Student: How does a binder handle a site where acidic side chains lie among exposed hydrophobic ones? My target is phosphoribosylpyrophosphate synthetase from Candidatus Muproteobacteria, and my binder is a nanobody, numbered sequentially.

Target: MDVMSVNRYETVTEAVQALKARGYAIAFEPVHAGLFDPQRGTIVDAPALQLVEFHRFEGETDPDDMAVIYVFEARDGRRGYVIDAYGPYADPLLGELLTRLGAGASP

Starting nanobody: QVQLAESGGGLVQPGGSLRLSCSASGGLSGLRAVGWYRQAPGKQRELVASISLRGYELTNYADSVKGRFTISRDNVEKRVYLEMNNLKPEDTAVYYCNALVESDVYWGQGTQVTVSS

Here is the predicted structure of the unmutated complex.
Amino acid sequence: MDVMSVNRYETVTEAVQALKARGYAIAFEPVHAGLFDPQRGTIVDAPALQLVEFHRFEGETDPDDMAVIYVFEARDGRRGYVIDAYGPYADPLLGELLTRLGAGASP
Amino acid sequence: QVQLAESGGGLVQPGGSLRLSCSASGGLSGLRAVGWYRQAPGKQRELVASISLRGYELTNYADSVKGRFTISRDNVEKRVYLEMNNLKPEDTAVYYCNALVESDVYWGQGTQVTVSS
Repeated sequence: MDVMSVNRYETVTEAVQALKARGYAIAFEPVHAGLFDPQRGTIVDAPALQLVEFHRFEGETDPDDMAVIYVFEARDGRRGYVIDAYGPYADPLLGELLTRLGAGASP
Repeated sequence: QVQLAESGGGLVQPGGSLRLSCSASGGLSGLRAVGWYRQAPGKQRELVASISLRGYELTNYADSVKGRFTISRDNVEKRVYLEMNNLKPEDTAVYYCNALVESDVYWGQGTQVTVSS
């Protein structure tokens, strides 16, 4: 399934607040096996994850301000997000995870 | 490859203080996050405090410990600390440190904290 940027927010902070209101409250951390849930101290393995949407933020004058919020849902109902840079500072571990999930589209 | 060790646990009276330390064999090159968790008998493990290093350093605390506990780390000595003040009986638990290093999560074996008069 192709997932496209759906961003309608001015800032990352604004988007995170809106996502939390929708129940996407876990700030996941990428690890090799999938996403670490710091609230529970457990890993959601990659086969149990689905990329729901992402929100791309363009840096107007500085590429270092470019960010993407990836929104995930786990098979067990956990919902959360990962904030990443894109361009030279993007996290390659997250890129590898997204490839395994079949997300296909770059942000 | 990374082995974590907690120290500083023990028996303390209510209102007392303890400082937990977490050290790593093999160092913490590629550290991405650290945290302290606790597990009381019959309960699930819960977050106490964490530092995420993704982008820049962000700290997070469980509501039950805000204002009483402080997580910190020492980049030179490569240690993580949990300073616990104004301890209460409900803080009694085994405390674990963890670290996300490169692509993996590592856990310590835990240290017992008992708050009892």

Tutor: It has to cover nonpolar surface while giving buried charges a partner. All structures and binding changes here are computed, with no measurement to confirm them. We compare each variant with the reference, the best design so far.

Student: Would S52N be a predicted gain or loss for binding?

Tutor: A gain, so it becomes the reference. This CDR2 serine hydrogen-bonds to target E29. Asparagine keeps that bond and adds one to the backbone of target A27, which may explain the benefit.

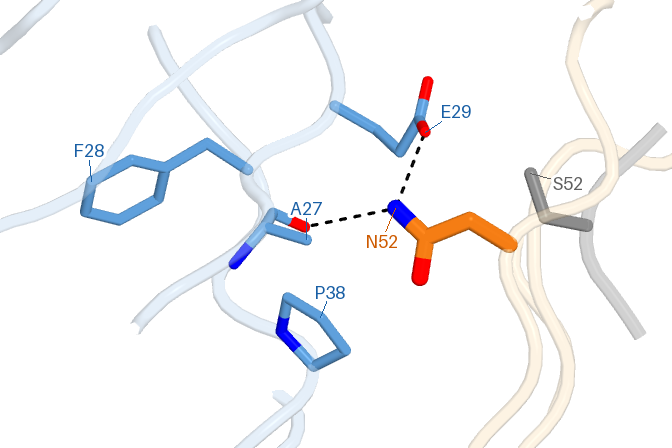
S52N beside target A27 and E29, with the old side chain gray, the new one orange and target residues blue. In every panel, a dashed line is a polar contact in that particular model; some don't hold up in repeat predictions, and the text doesn't count them.

Student: Does N52I+N98W+L100Y improve or worsen predicted binding?

Tutor: It worsens it greatly. No reliable pose emerges, so the new contacts are unknown. Isoleucine cannot make the asparagine's side-chain hydrogen bonds, and two large CDR3 rings might crowd target F36, but the effects can't be separated.

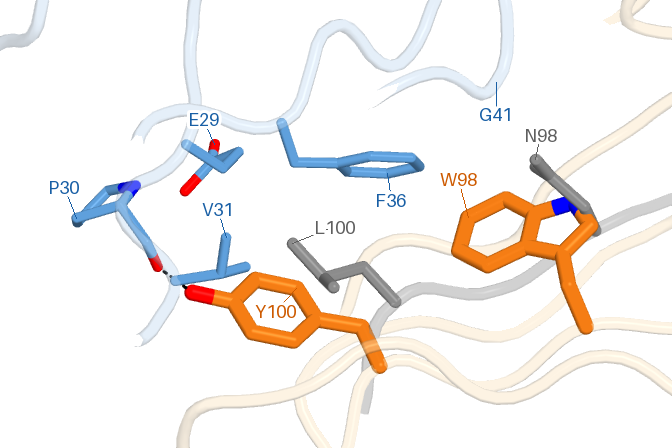
L100Y and N98W near target V31, F36 and G41.

Student: I'm considering ordering A33L+N52S+V105Q. Is it expected to bind better or worse?

Tutor: Better, and all three edits carry forward, including the return to serine. In CDR1, alanine touches only target F36, while leucine also reaches target E29 and P38. In CDR3, glutamine trades valine's contact with target I43 for a hydrogen bond to the backbone of target G41. Either or both could contribute.

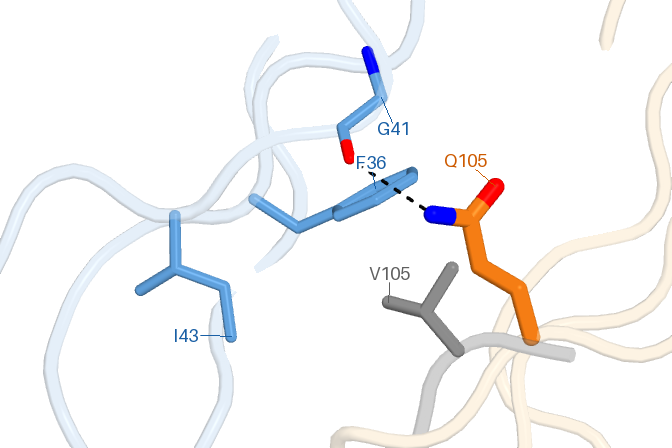
V105Q beside target F36, G41 and I43.

Student: If S52A were built, would it be expected to beat the reference?

Tutor: Probably not; they'd be even, so serine stays. Alanine gives up the hydrogen bond to target E29, suggesting that this bond is worth little here.

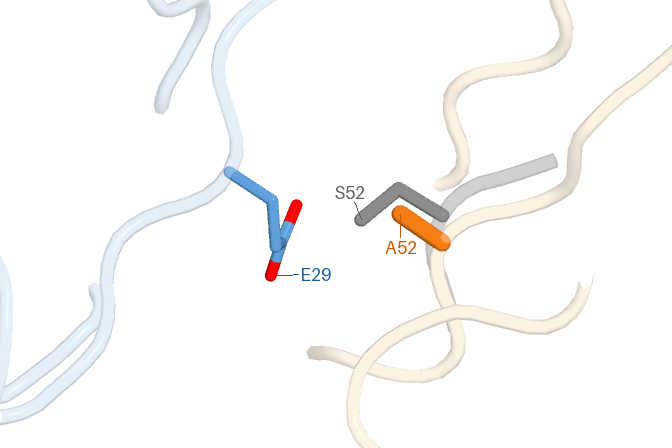
S52A beside target E29.

Student: Would L100I help or hurt the modelled interaction?

Tutor: Hurt, badly. This CDR3 leucine rests against target E29 and F36. Isoleucine keeps both and adds target V31, so its own contacts don't explain the drop. Branching nearer the backbone may disturb the fit elsewhere, as binder R32 loses target L93 and binder L47 loses target P38.

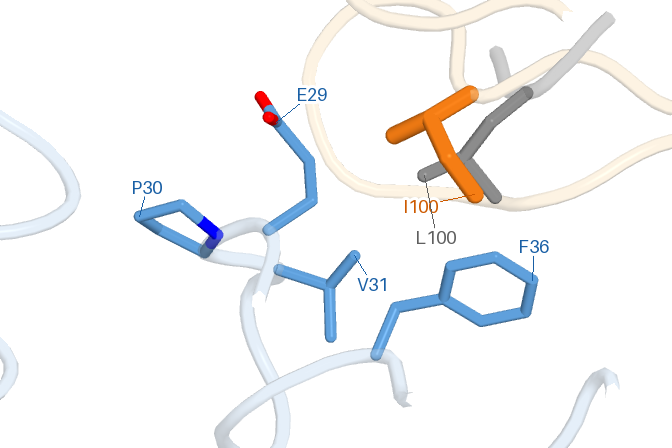
L100I among target E29, V31 and F36.

Student: True or false: R32Q is predicted to favor binding.

Tutor: False; it would disfavor it. This CDR1 arginine forms salt bridges with target E29 and D91 and leans on target L93. Glutamine retains only the hydrogen bond to the backbone of target P30, so the missing charge and reach probably matter.

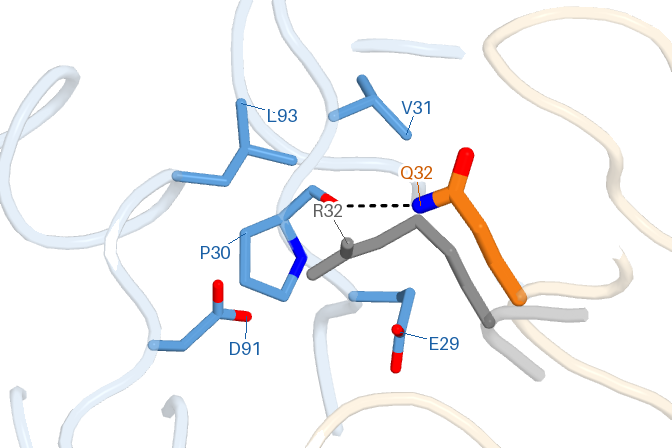
R32Q near target E29, P30, D91 and L93.

Student: Is L33H+R54Y+L100Y a computed gain or loss?

Tutor: A large loss. Binder H33 hydrogen-bonds to target E29 but loses target P38. Tyrosine at 54 forfeits arginine's salt bridges to target E29 and D84, and tyrosine at 100 leaves target E29 and F36 for V31 and I43. Any of these could be costly.

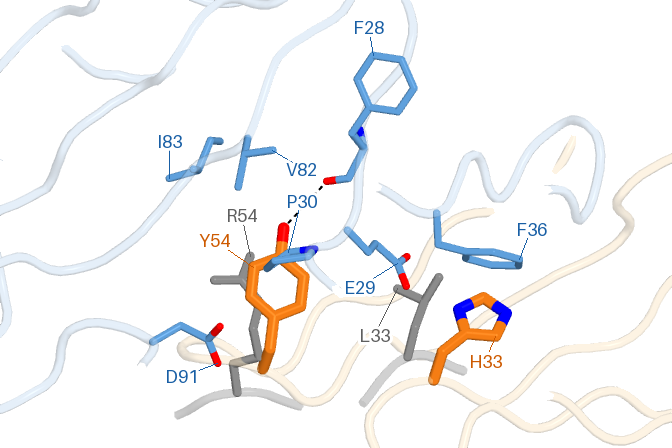
R54Y and L33H near target E29, P30, F36 and D91.

Student: Can you tell me whether L100G improves or worsens modelled binding?

Tutor: It worsens it sharply. Glycine makes no lasting contact with the target, and probably leaves a gap where leucine covers target E29 and F36.

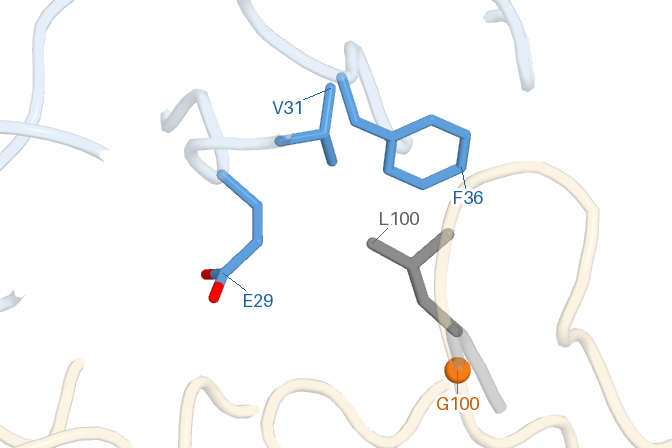
L100G beside target E29, V31 and F36.

Student: Suppose I order S52R+L58N+L100S. Should I expect better or worse binding?

Tutor: Worse. Binder R52 gains a salt bridge to target E29, but binder R54 loses its own, so the arginines may compete. Meanwhile, the polar replacements at 58 and 100 only graze target I83 and F36, which the leucines pack against.

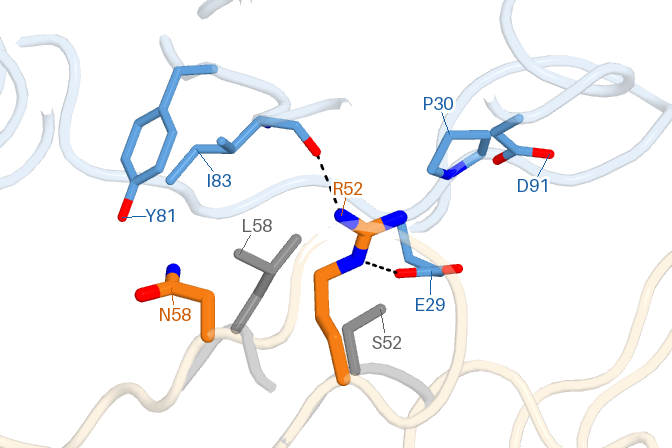
S52R and L58N near target E29, Y81 and I83.

Student: Would R32Y+L100F+Q105M, once built, be expected to outdo the reference?

Tutor: Probably not; it would fall far short. Its pose is too uncertain to read contacts from. Chemically, it removes the charge facing target E29 and D91, adds bulk beside target F36, and loses the amide facing target G41.

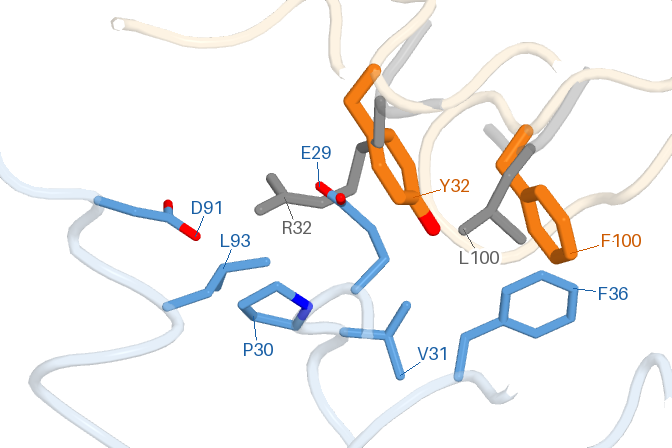
R32Y and L100F, laid onto the reference's pose, near target E29, F36 and D91.

Student: Does R32G help or hurt in the predictions?

Tutor: It hurts. Both of that arginine's salt bridges disappear, and binder R54 loses its bridge to target D84. As with glutamine, R54's bond to the backbone of target I83 also goes, so one arginine may help position the other.

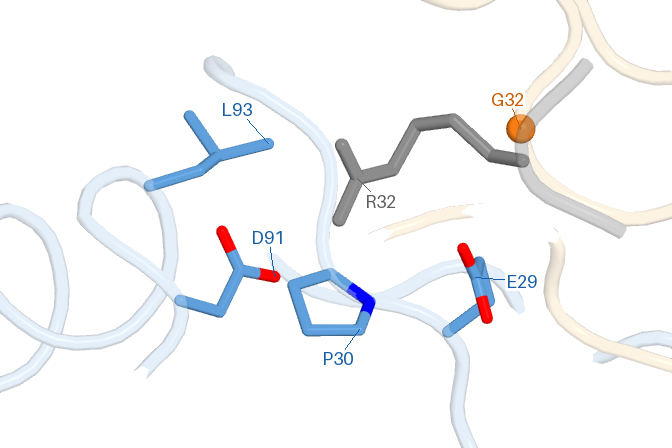
R32G near target E29, D91 and L93.

Student: True or false: Y56H would favor computed binding.

Tutor: False; it would be about unchanged, and tyrosine stays. Either ring at this CDR2 position lies against target A85, which may be why the exchange is tolerated.

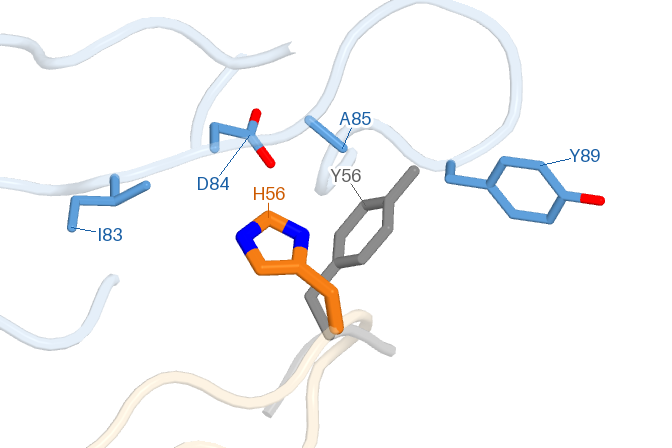
Y56H beside target D84, A85 and Y89.

Student: Would L33R be a gain or a loss in predicted affinity?

Tutor: A loss. Arginine still touches target E29 and F36, but gives up target P38 and forms no salt bridge. Despite the nearby acid, this spot seems to suit a hydrophobic side chain.

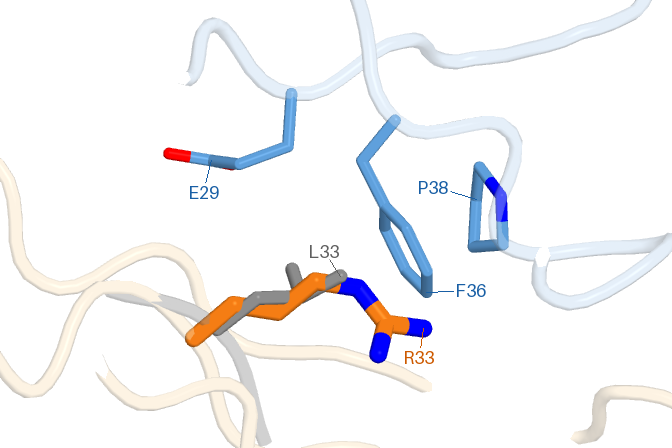
L33R among target E29, F36 and P38.

Student: And does L33R+L58I+Q105M improve or worsen the prediction?

Tutor: It worsens it greatly. The pose shifts, binder R33 touches only target E29, and binder I58 loses leucine's contact with target I83. Methionine stays against target F36 but cannot replace the hydrogen bond to target G41. The extra damage beyond L33R alone can't be assigned to one edit.

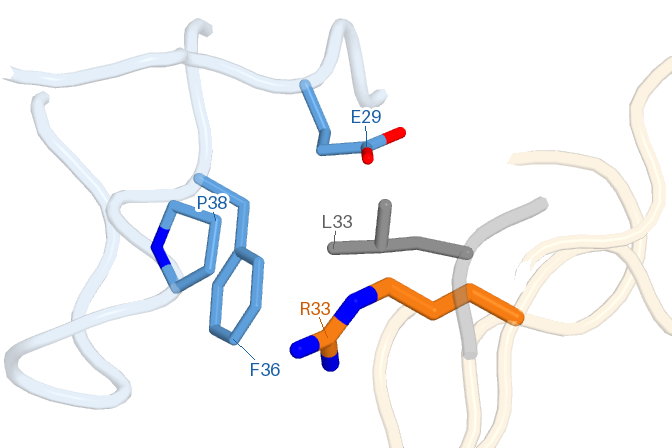
L33R in this combination, with target E29, F36 and P38.

Student: What if I order L100F alone? Is its predicted binding better or worse?

Tutor: Much worse. The ring keeps target F36 but swaps target E29 for V31. Binder L33 also loses target P38, and binder N60 loses its hydrogen bond to target Y81, suggesting that the bulk unsettles the wider interface.

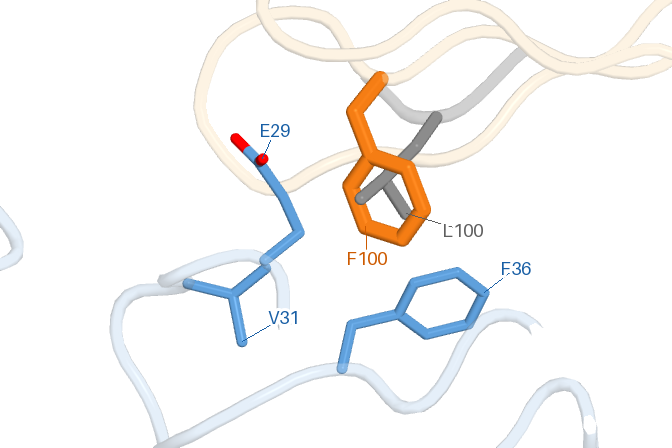
L100F beside target E29, V31 and F36.

Student: Assuming L100Y were built, would you expect it to beat the reference?

Tutor: Probably not; it would trail far behind. Tyrosine likewise trades target E29 for V31, and binder Q105 loses its bond to target G41. An aromatic ring seems to fit this space poorly.

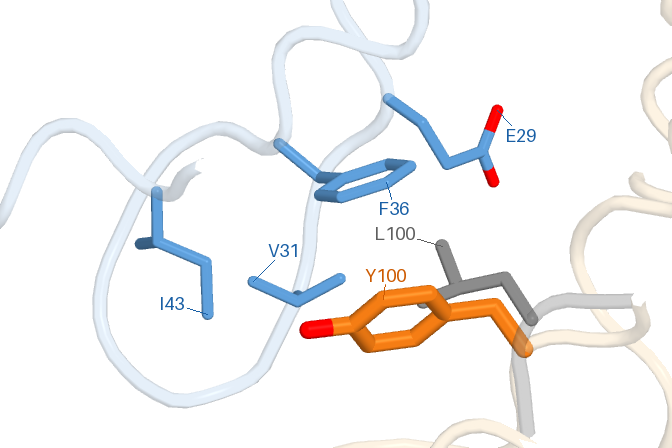
L100Y near target E29, V31, F36 and I43.

Student: Would L58Y help or hurt the computed interaction?

Tutor: Help, and this variant becomes the reference. Leucine at this CDR2 position contacts target I83. Tyrosine keeps that contact, lies against target Y81 and hydrogen-bonds to it, so both ring and hydroxyl seem useful. Binder Y56 gains contacts too, but those also appear in losing variants.

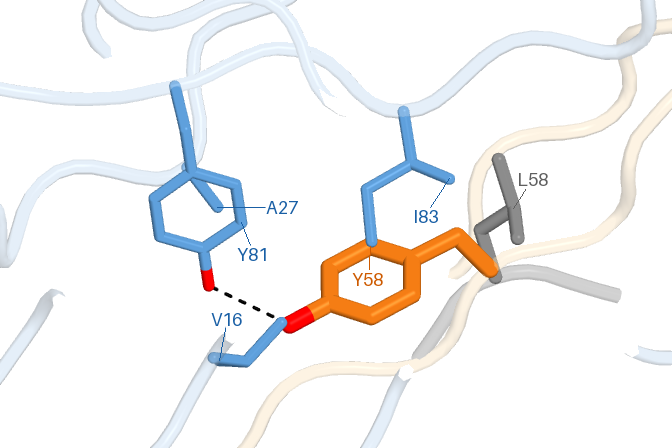
L58Y beside target Y81 and I83.

Student: True or false: on this new reference, L100F is predicted to favor binding.

Tutor: False; it would disfavor it, so leucine stays. Phenylalanine again exchanges target E29 for V31, while binder L33 loses target F36. The tyrosine at 58 apparently doesn't remove the mismatch in shape.

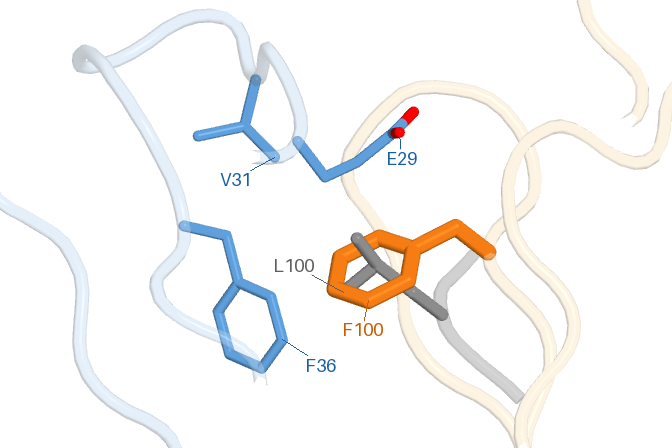
L100F in the L58Y background, near target E29, V31 and F36.

Student: Which design comes out best overall?

Tutor: The one carrying A33L+L58Y+V105Q. It is predicted to bind far better than the start, with a confidently modelled interface.

Final nanobody: QVQLAESGGGLVQPGGSLRLSCSASGGLSGLRLVGWYRQAPGKQRELVASISLRGYEYTNYADSVKGRFTISRDNVEKRVYLEMNNLKPEDTAVYYCNALVESDQYWGQGTQVTVSS

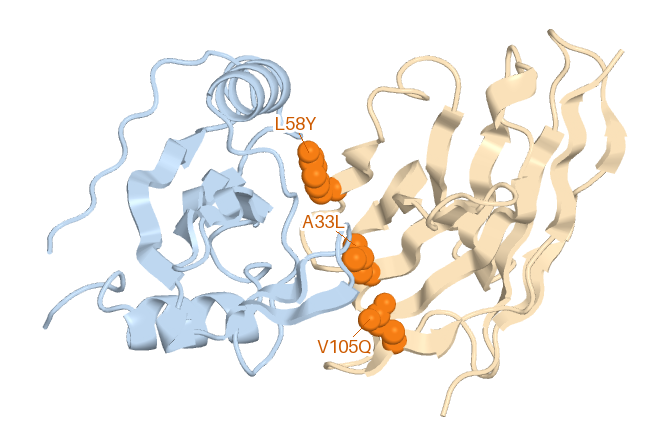
The final complex, with the target pale blue, the binder pale orange and the side chains changed by A33L+L58Y+V105Q as orange spheres.

Student: So what does this target want from a binder?

Tutor: The predictions favor arginines at binder positions 32 and 54, facing target E29, D84 and D91, although only 32 is tested alone. They favor leucines at 33 and 100 around target F36, and tyrosine at 58 against target Y81 and I83. Glutamine at 105 supplies a hydrogen bond to the target backbone, though its benefit isn't isolated.

There is more freedom at binder 56, which accepts histidine, and at 52, where alanine matches serine and asparagine helps in the starting background. The predictions argue against removing the charge at 32 or adding one at 33 just because an acid is close. Above all, they discourage changing leucine 100, where smaller, aromatic and differently branched replacements all fare worse.